Nanobody design against a CGNR zinc finger domain-containing protein from Paenibacillaceae

Target sequence: MSPSLSRENFFLTIINQFDEHGVKPGSLEHTLQQLILDIAETVRSKSSLHSDLISRINRVFQEYQAVQLKVGLASQVDLAPMSSSYRHSTDEEQQIVLYTEFIDEPHQWKRLYMEALISLLEAIEKNRLELQRCIQCEAWYIPYQRAHVTKFCSSKCRNRYNYVMRTQKEPNISREEMPI

Starting nanobody, numbered sequentially along the chain: QVQLQESGGGTVQPGGSLKLSCSAAPEYKYLIKAMGWFRQAPGQEREFVAGIRLLNGLTYYADSVKGRFTISRDNAMNAVYLQMNSVKAEDTAVYYCAARRSPDGVTREEDYDYWGQGTQVTVSS

Backbone model:
Amino acid sequence: MSPSLSRENFFLTIINQFDEHGVKPGSLEHTLQQLILDIAETVRSKSSLHSDLISRINRVFQEYQAVQLKVGLASQVDLAPMSSSYRHSTDEEQQIVLYTEFIDEPHQWKRLYMEALISLLEAIEKNRLELQRCIQCEAWYIPYQRAHVTKFCSSKCRNRYNYVMRTQKEPNISREEMPI
Amino acid sequence: QVQLQESGGGTVQPGGSLKLSCSAAPEYKYLIKAMGWFRQAPGQEREFVAGIRLLNGLTYYADSVKGRFTISRDNAMNAVYLQMNSVKAEDTAVYYCAARRSPDGVTREEDYDYWGQGTQVTVSS
């Protein structure tokens, strides 16, 4: 599987699909799911990544041995966004490029989750990433409007929530809606 | 299988109070989206008592316990409590904790994925 057009924030697609893929407790896949969710919760709560969480990330990097650091020549590296630069016939063709490569099969869940973990960490590094959980469906999303922060991932979820709140019988009384 | 640890059952006098607890192991922290309490008296069908969505704290109550029982959640995200106040003889039953992987369908028994072993509550003078 090649990187998709949604490579930016790839973790978001993957994190919202965890419930659709059963994993065994104790597996690397389960460890990756829990780690990604703990990191996402840290971002949602606007907390700092503490040293324990960083240690867990580094342990997973150490355990997942199917990523290799590679050196290539700019003229020989097939990276679509950089293809125009490395096809030069000048001194740039002799320039070395340092890159990482996954060497295991592309359709394994552990690889997908590892790619998602790296995607999430890149999003944190590059920007002030904000994450929220939809009140209705509990999906993770990136809020678009800071001045008017919504609590829903979509208008469909907002409409569904409002319908449920208006039409549910007695079990719809929420303690969050009541004063102490 | 997710194991739910129930505690707090026992004997209480009419009009008294009792607090039930239910927790799941930490590795299920993100799997469980809703939790609830059901009860079954001898010779009766199991019935919904109270439920809560863990993310937003939205609560649901059966009519028979509304105003007397309160369901709450632990901020650590893996435990719920049922505070039983003004208990009546009719509240005598085995109380079961249940957990669900989806936030919807909190009141329906058939929608719950995991169940505790049950804890006896007896209201007697």
């Amino acid at each position: 599987m090649s990187p998709s057009l949604s490579r930016e924030n790839f973790f978001l697609t993957i994190i919202n699909q965890f419930d659709e893929h059963g994993v065994k407790p104790g597996s690397l896949e389960h460890t990756l799911q829990q780690l990604i969710l703990d990191i996402a919760e840290t971002v949602r709560s606007k907390s700092s990544l503490h040293s324990d969480l960083i240690s867990r990330i580094n342990r997973v990097f150490q355990e997942y041995q199917a990523v290799q650091l590679k050196v290539g020549l700019a003229s020989q590296v097939d990276l679509a966004p950089m293809s125009s630069s490395y096809r030069h016939s000048t001194d740039e063709e002799q320039q070395i490029v340092l890159y990482t490569e996954f060497i295991d099969e592309p359709h394994q869940w552990k690889r997908l989750y590892m790619e998602a973990l790296i995607s999430l960490l890149e999003a944190i590094e590059k920007n002030r990433l904000e994450l929220q959980r939809c009140i209705q469906c509990e999906a993770w999303y990136i809020p678009y409007q800071r001045a008017h922060v919504t609590k829903f991932c979509s208008s469909k979820c907002r409409n569904r929530y409002n319908y449920v709140m208006r039409t549910q019988k007695e079990p719809n009384i929420s303690r969050e809606e009541m004063p102490i | 299988q997710v194991q739910l640890q129930e505690s707090g059952g026992g004997t209480v006098q009419p009009g008294g109070s009792l607090k039930l607890s239910c927790s799941a192991a930490p590795e299920y922290k993100y799997l469980i989206k809703a939790m609830g309490w059901f009860r079954q008296a001898p010779g009766q069908e199991r019935e919904f008592v109270a439920g809560i969505r863990l993310l937003n704290g939205l609560t649901y109550y059966a009519d028979s316990v509304k105003g007397r029982f309160t369901i709450s959640r632990d901020n650590a995200m893996n435990a719920v409590y049922l505070q039983m106040n003004s208990v009546k003889a009719e509240d005598t039953a085995v109380y079961y904790c249940a957990a669900r992987r989806s936030p919807d369908g909190v009141t329906r028994e058939e929608d719950y994925d995991y169940w505790g072993q049950g804890t006896q509550v007896t209201v007697s003078s």

Nothing was measured experimentally; all structures and binding effects are computational predictions.

Mutant 1. In terms of predicted binding, replacing tyrosine 30 with phenylalanine in CDR1 was a step backward from the parent, here the starting nanobody. Tyr30 had rested against the target's helical residues Leu37 and Asp38 and hydrogen-bonded to Asp38. The mutant could not be placed reliably. Since phenylalanine lacks only the hydroxyl, that hydrogen bond probably mattered.

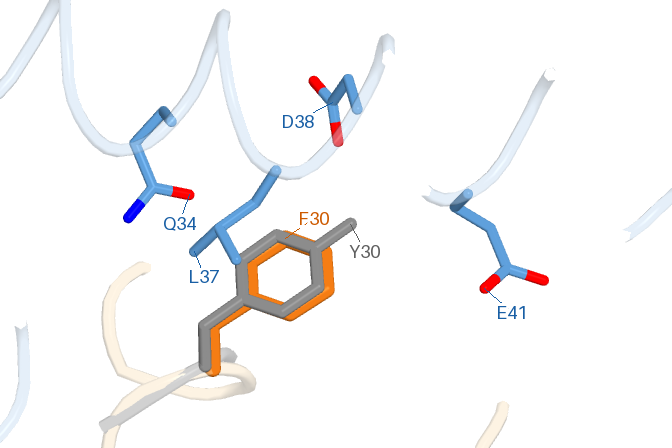
Tyrosine 30 to phenylalanine near target Gln34, Leu37, Asp38 and Glu41, with the old side chain gray, the new one orange and target residues blue. Only one of the repeated predictions is pictured each time, with dashes for its possible hydrogen bonds; a bond that most other predictions lack is treated as absent in the text.

Mutant 2. The arginine 53 to glutamine variant in CDR2 was predicted to be a much weaker binder than the parent. Arg53 had hydrogen-bonded to the backbone of target loop residues Ile135 and Gln136 and formed a salt bridge with target Glu138. No dependable complex emerged. Glutamine, shorter and uncharged, presumably could not serve both the backbone and the carboxylate.

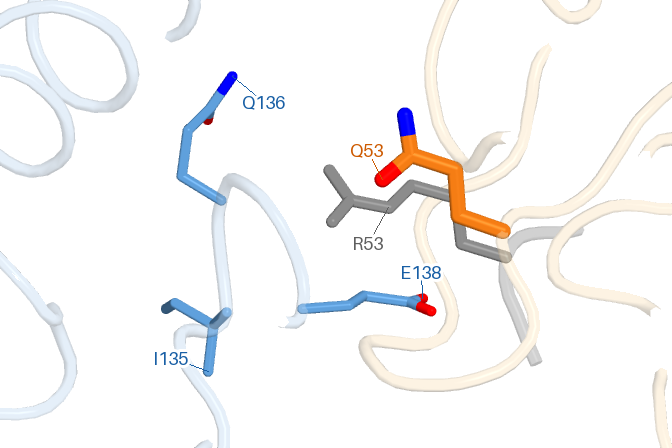
Arginine 53 to glutamine, with target Ile135, Gln136 and Glu138.

Mutant 3. With asparagine 56 to serine in CDR2 and proline 103 to histidine in CDR3, computed binding strength seemed higher than for the parent. Position 56 only grazed target Ile135, before and after. Pro103 had leaned on target Glu138; His103 kept that contact, added Cys137 and hydrogen-bonded to the Gln136 backbone, which proline has no donor to do. The binder shifted, and its Arg53 lost the bonds to Ile135, Gln136 and Glu138. Histidine was the likelier source of the gain, though neither replacement was tested alone. This mutant became the parent.

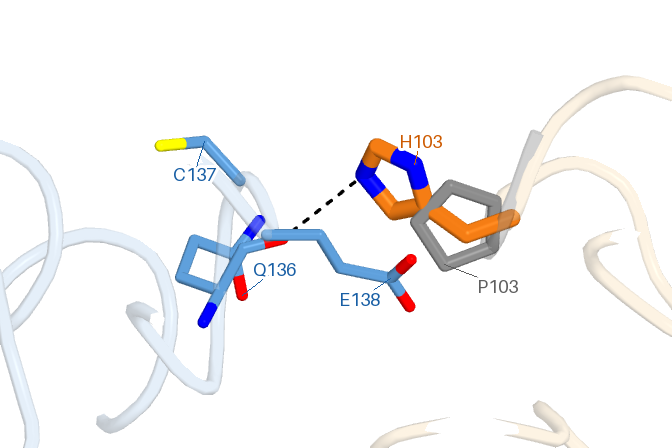
Proline 103 to histidine, with target Gln136, Cys137 and Glu138.

Mutant 4. Once the binder acquired serine 56 to arginine and leucine 58 to threonine, both in CDR2, the complex was expected to be far less stable than the parent's. Ser56 had brushed target Ile135, while Leu58 had lain against Met165 on a target helix. The mutant's placement was uncertain. Arginine may have been too bulky, or threonine too short and polar for the methionine; the two effects could not be separated.

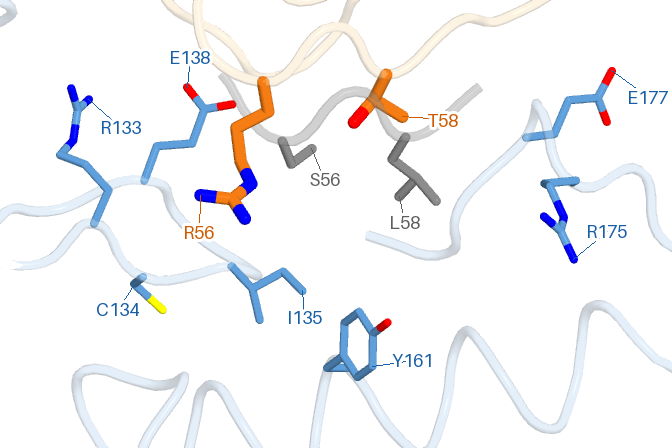
Serine 56 to arginine and leucine 58 to threonine, with target residues including Arg133, Ile135, Glu138 and Tyr161.

Mutant 5. With leucine 55 to isoleucine and leucine 58 to isoleucine in CDR2, the modelled grip on the target neither tightened nor loosened appreciably. Ile55 sat against target Arg133 and Glu138 as leucine had, and Ile58 touched target Tyr161 as well as Met165 in a shifted pose. Preserving size and hydrophobicity apparently sufficed, but brought no advantage, so the parent kept both leucines.

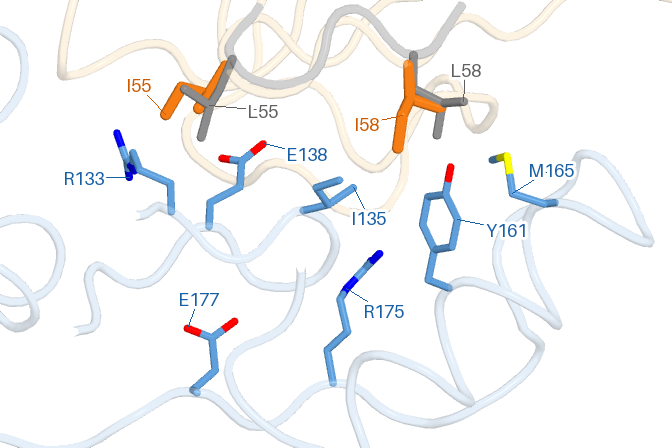
Leucines 55 and 58 to isoleucine, with target residues including Arg133, Glu138, Tyr161 and Met165.

Mutant 6. For predicted binding, tyrosine 30 to arginine in CDR1 was a large step backward from the parent. Tyr30 had covered target Leu37 and Asp38, and the mutant yielded no trustworthy arrangement. Although arginine could in principle pair with Asp38, a flexible charged chain was probably a poor substitute for a flat ring beside Leu37.

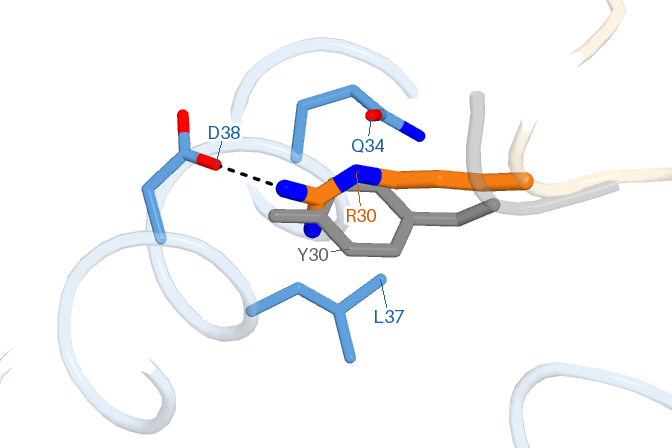
Tyrosine 30 to arginine, with target Gln34, Leu37 and Asp38.

Mutant 7. The variant with tyrosine 30 to glutamate in CDR1 and leucine 55 to phenylalanine in CDR2 was computed to bind far more weakly than the parent. Its position on the target was unresolved. Glutamate would have put a negative charge where Tyr30 had bonded to target Asp38, while phenylalanine added bulk where Leu55 had met target Arg133 and Glu138. Either could have been responsible.

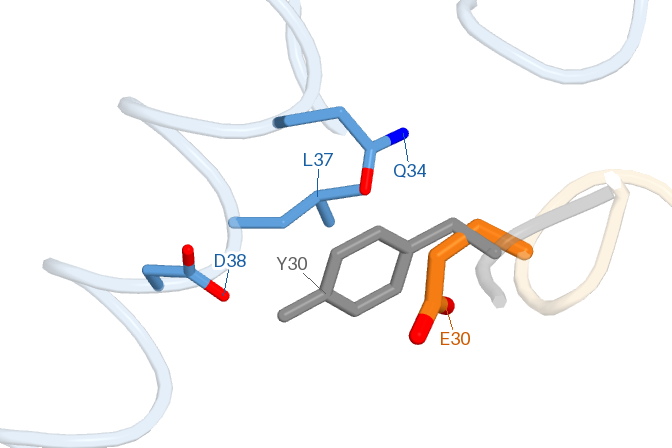
Tyrosine 30 to glutamate, with target Gln34, Leu37 and Asp38.

Mutant 8. After leucine 58 to tyrosine in CDR2 and histidine 103 to tyrosine in CDR3, predicted binding strength seemed much lower than for the parent. Leu58 had contacted target Met165, and His103 had fitted against target Cys137 and Glu138 while bonding to the Gln136 backbone. No reliable complex was obtained. One or both of the larger side chains may have failed to fit.

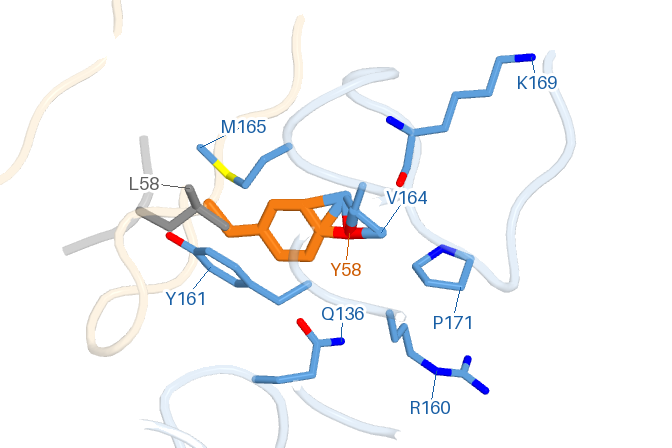
Leucine 58 to tyrosine, with target residues including Tyr161, Val164 and Met165.

Mutant 9. Given serine 56 to glycine and leucine 58 to isoleucine in CDR2, the complex was predicted to be less stable than the parent's. Gly56 skimmed target Ile135 and Met178, and Ile58 again reached target Tyr161 and Met165. As the binder moved, its Lys33 gained a salt bridge to target Glu138 and its Lys29 lost one to target Asp38. Ile58 had been tolerated in mutant 5, which cast suspicion on glycine, perhaps through a more flexible loop.

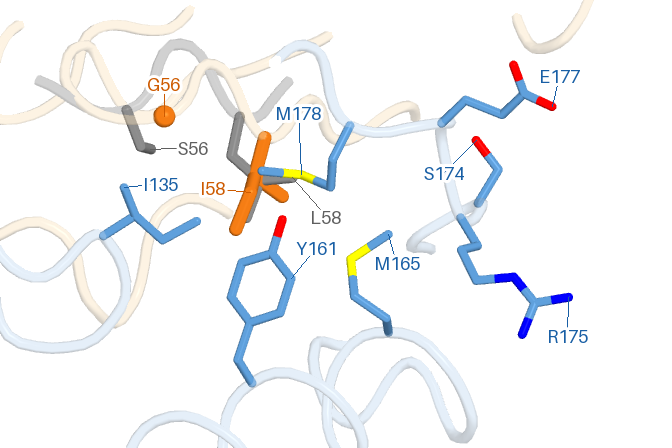
Leucine 58 to isoleucine and serine 56 to glycine, with target residues including Ile135, Tyr161, Met165 and Met178.

Mutant 10. With aspartate 104 to lysine in CDR3, the predicted grip on the target tightened relative to the parent. Asp104 had made no consistent contact. Lys104 lay against target loop residue Glu170, the pose adjusted, and binder Tyr60 gained contact with target Gln168. Reversing the charge plausibly eased the approach to Glu170, although it also put lysine near the target's positively charged Arg160. This mutant became the parent.

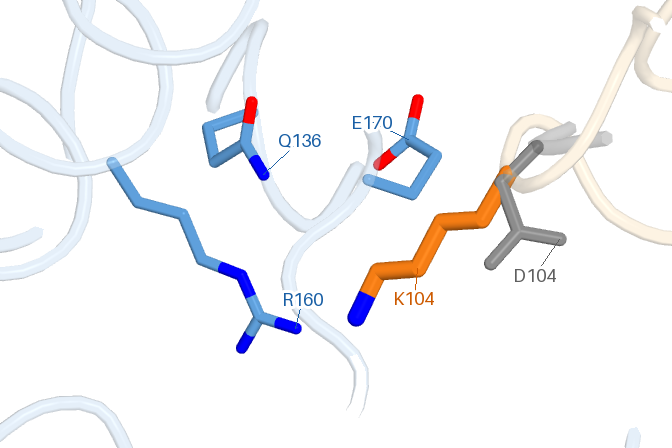
Aspartate 104 to lysine, with target Gln136, Arg160 and Glu170.

Mutant 11. In computed binding, arginine 53 to lysine in CDR2 was a major setback from the parent. In this parent, Arg53 hydrogen-bonded to target Gln136 and formed a salt bridge with target Glu170. Lys53 retained only the salt bridge, and in the altered pose binder Tyr60 traded its packing against target Gln168 for Glu170. Charge alone thus seemed insufficient: arginine's longer reach and branched tip probably let it hold both partners.

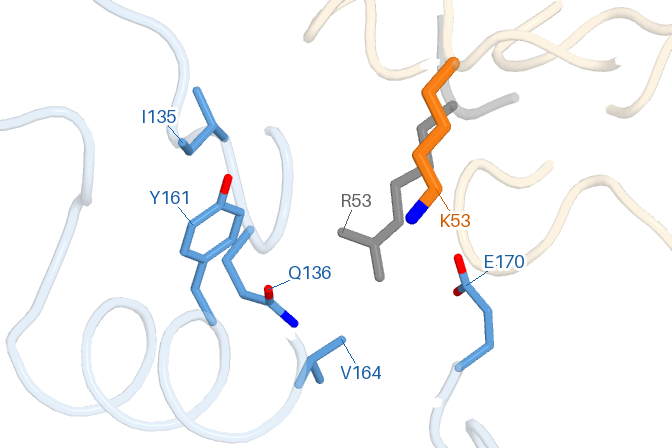
Arginine 53 to lysine, with target residues including Gln136 and Glu170.

Mutant 12. The variant carrying arginine 53 to glycine and tyrosine 60 to phenylalanine in CDR2 was predicted to be a far weaker binder than the parent, and could not be positioned with confidence. Glycine removed the side chain linking target Gln136 and Glu170. Tyr60 had rested on target Val164 and Gln168, and phenylalanine lacked the hydroxyl for its hydrogen bond to Glu170. Given mutants 2 and 11, losing arginine could have explained the result by itself.

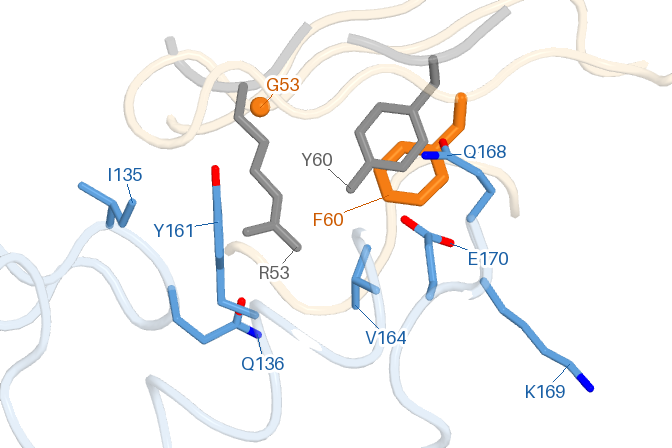
Tyrosine 60 to phenylalanine and arginine 53 to glycine, with target residues including Gln136, Val164, Gln168 and Glu170.

Mutant 13. For leucine 58 to phenylalanine in CDR2, modelled binding strength seemed far below the parent's. Phe58 touched the same helical patch as leucine now did, target Tyr161, Val164 and Met165. However, the binder was displaced: its Arg53 lost target Gln136 and Glu170, and its Tyr60 left Val164. The larger ring apparently kept its own contacts at its neighbors' expense.

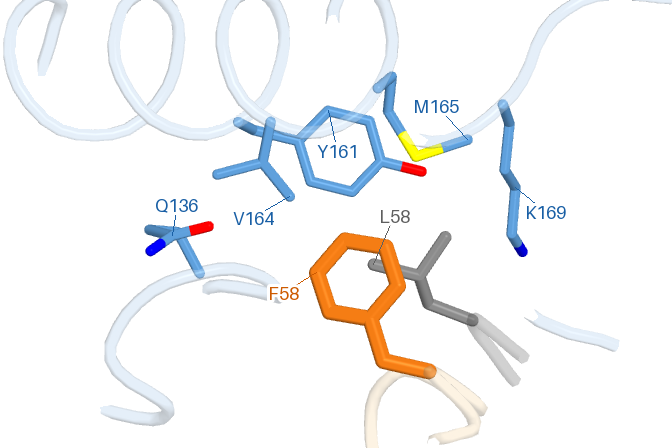
Leucine 58 to phenylalanine, with target residues including Tyr161, Val164 and Met165.

Mutant 14. With tyrosine 30 to lysine in CDR1 and tyrosine 60 to asparagine in CDR2, the complex was expected to be much less stable than the parent's. Tyr30 had both nestled against and hydrogen-bonded to target Leu37 (through its backbone) and Asp38; Tyr60 had engaged target Val164, Gln168 and Glu170. No credible arrangement was found. Each replacement removed a ring from a partly hydrophobic site, and their shares of the loss were unknown.

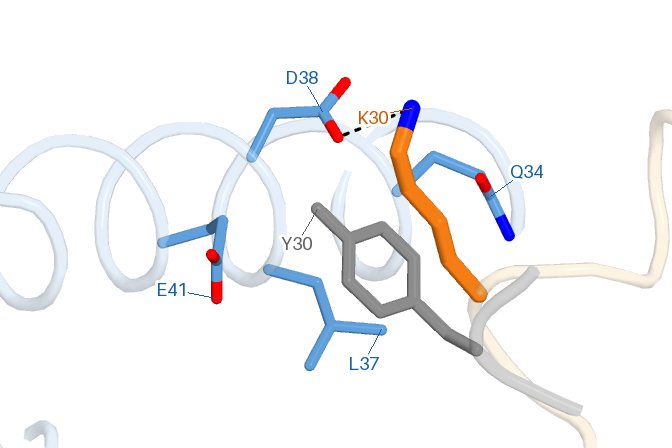
Tyrosine 30 to lysine, with target Gln34, Leu37, Asp38 and Glu41.

Mutant 15. With leucine 58 to serine in CDR2 and glycine 105 to leucine in CDR3, the computed grip loosened greatly. Ser58 gave up target Val164 and Met165 and only grazed Tyr161. Gly105 had brushed target Glu170, whereas Leu105 brushed Pro171 and Asn172. The binder moved, its Arg53 exchanging target Gln136 and Glu170 for Glu138, and its Tyr60 leaving Val164. Serine was probably too small and polar for the hydrophobic patch, though leucine may have contributed.

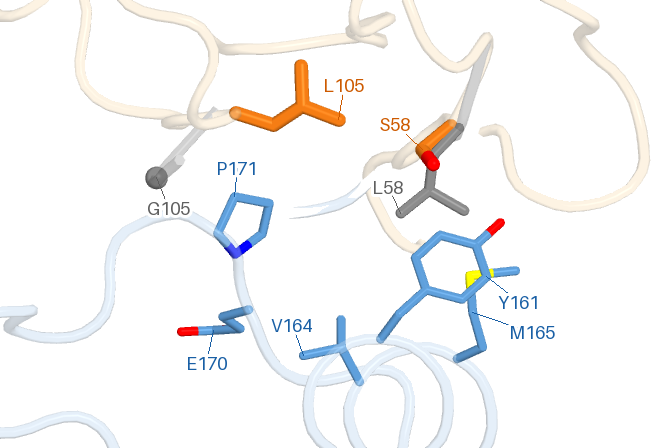
Leucine 58 to serine and glycine 105 to leucine, with target Tyr161, Val164, Met165, Glu170 and Pro171.

Mutant 16. In terms of predicted binding, lysine 29 to arginine in CDR1 with tyrosine 60 to phenylalanine in CDR2 was an improvement over the parent. Arg29 kept the salt bridge to target Asp38. Phe60 stayed on target Val164 and Gln168 and rested against Glu170 instead of hydrogen-bonding to it. The contacts did not clearly explain the gain, and neither replacement was isolated. The hydroxyl was dispensable here, however, which further implicated Gly53 in mutant 12. This mutant became the parent.

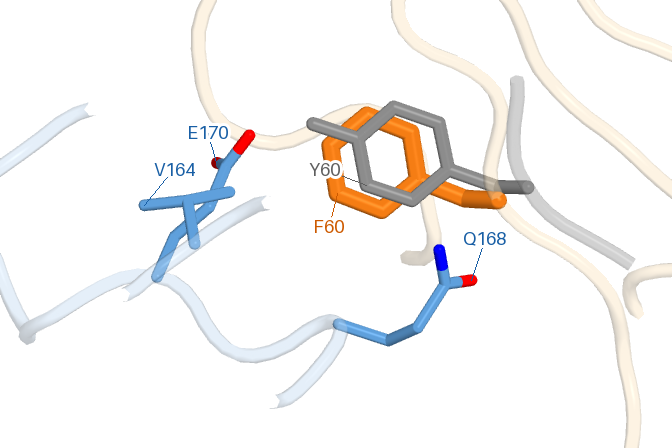
Tyrosine 60 to phenylalanine, with target Val164, Gln168 and Glu170.

Mutant 17. The glycine 105 to leucine variant in CDR3, set against the parent, was predicted to be a roughly equivalent binder. A glancing contact with target Glu170 became a hydrogen bond from the Leu105 backbone. Binder Phe60 gained target Lys169, but binder Thr59 lost its backbone hydrogen bond to target Gln168, and these changes may have cancelled. This tolerance pointed to Ser58 as the problem in mutant 15. The parent kept glycine.

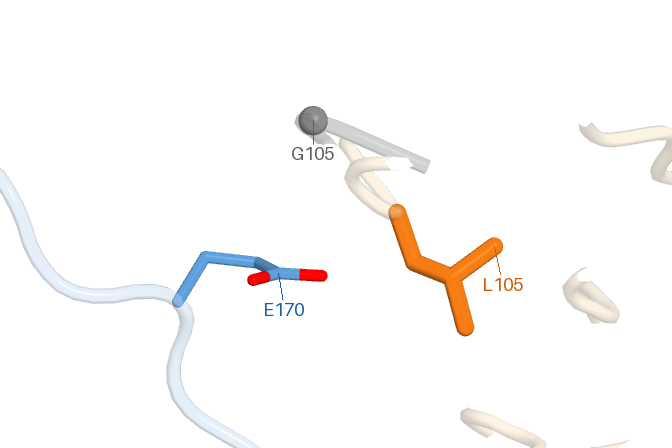
Glycine 105 to leucine beside target Glu170, with the old binder laid onto the new pose.

Mutant 18. With tyrosine 30 to asparagine in CDR1 and histidine 103 to arginine in CDR3, predicted binding strength seemed much lower than for the parent. Asn30 still touched target Leu37 and hydrogen-bonded to Asp38, but no longer lay against the latter. Arg103 kept target Cys137 and Glu138 but left Gln136, bonding to the Asn16 backbone and forming a salt bridge and backbone hydrogen bond with Asp19. In the shifted pose, binder Glu27 and Tyr28 reached target His30, and Tyr28 also met Pro25. Meanwhile binder Lys33, Leu58 and Thr59 lost target Asp19, Met165 and Gln168, respectively. The new contacts apparently did not compensate, and the parent was retained.

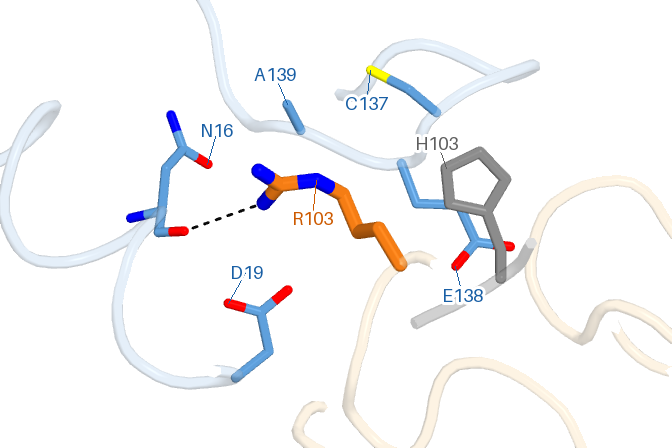
Histidine 103 to arginine, with target Asn16, Asp19, Cys137, Glu138 and Ala139 and the old binder laid onto the new pose.

The best design was mutant 16, which carried Arg29, Ser56, Phe60, His103 and Lys104. It had a confidently modelled interface and was predicted to bind far better than the starting nanobody.

Final sequence: QVQLQESGGGTVQPGGSLKLSCSAAPEYRYLIKAMGWFRQAPGQEREFVAGIRLLSGLTFYADSVKGRFTISRDNAMNAVYLQMNSVKAEDTAVYYCAARRSHKGVTREEDYDYWGQGTQVTVSS

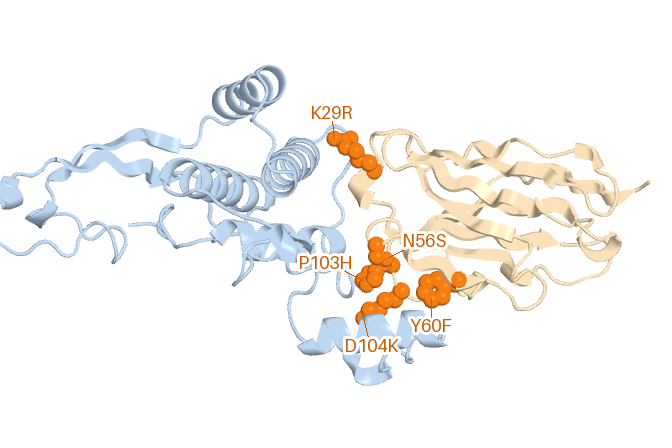
The final complex, with the target pale blue, the binder pale orange and side chains that differ from the start as orange spheres.

Overall, the predictions favored a binder that met the target's acidic residues with positive side chains: Arg29 for target Asp38, Lys33 for Asp19, and Arg53 for Glu170 along with a hydrogen bond to Gln136. They also favored Lys104 over aspartate, despite the nearby target Arg160. Binder position 30 called for tyrosine, whose ring and hydroxyl suited target Leu37 and Asp38, while histidine at 103 suited the Gln136 to Glu138 stretch.

The target's Tyr161, Val164 and Met165 patch was best served by a medium-sized aliphatic residue at binder position 58, flanked by a small serine at 56 and an aromatic ring at 60. The backbones of binder Thr59 and framework Tyr61 bonded to target Gln168, and binder Leu55 lay against target Arg133 and Glu138.

The predictions argued most clearly against replacing binder Tyr30 or Arg53, even conservatively, and against a ring at 58. Small polar residues at 58, arginine or glycine at 56, and larger residues at 103 also fared poorly, but were seen only alongside other replacements.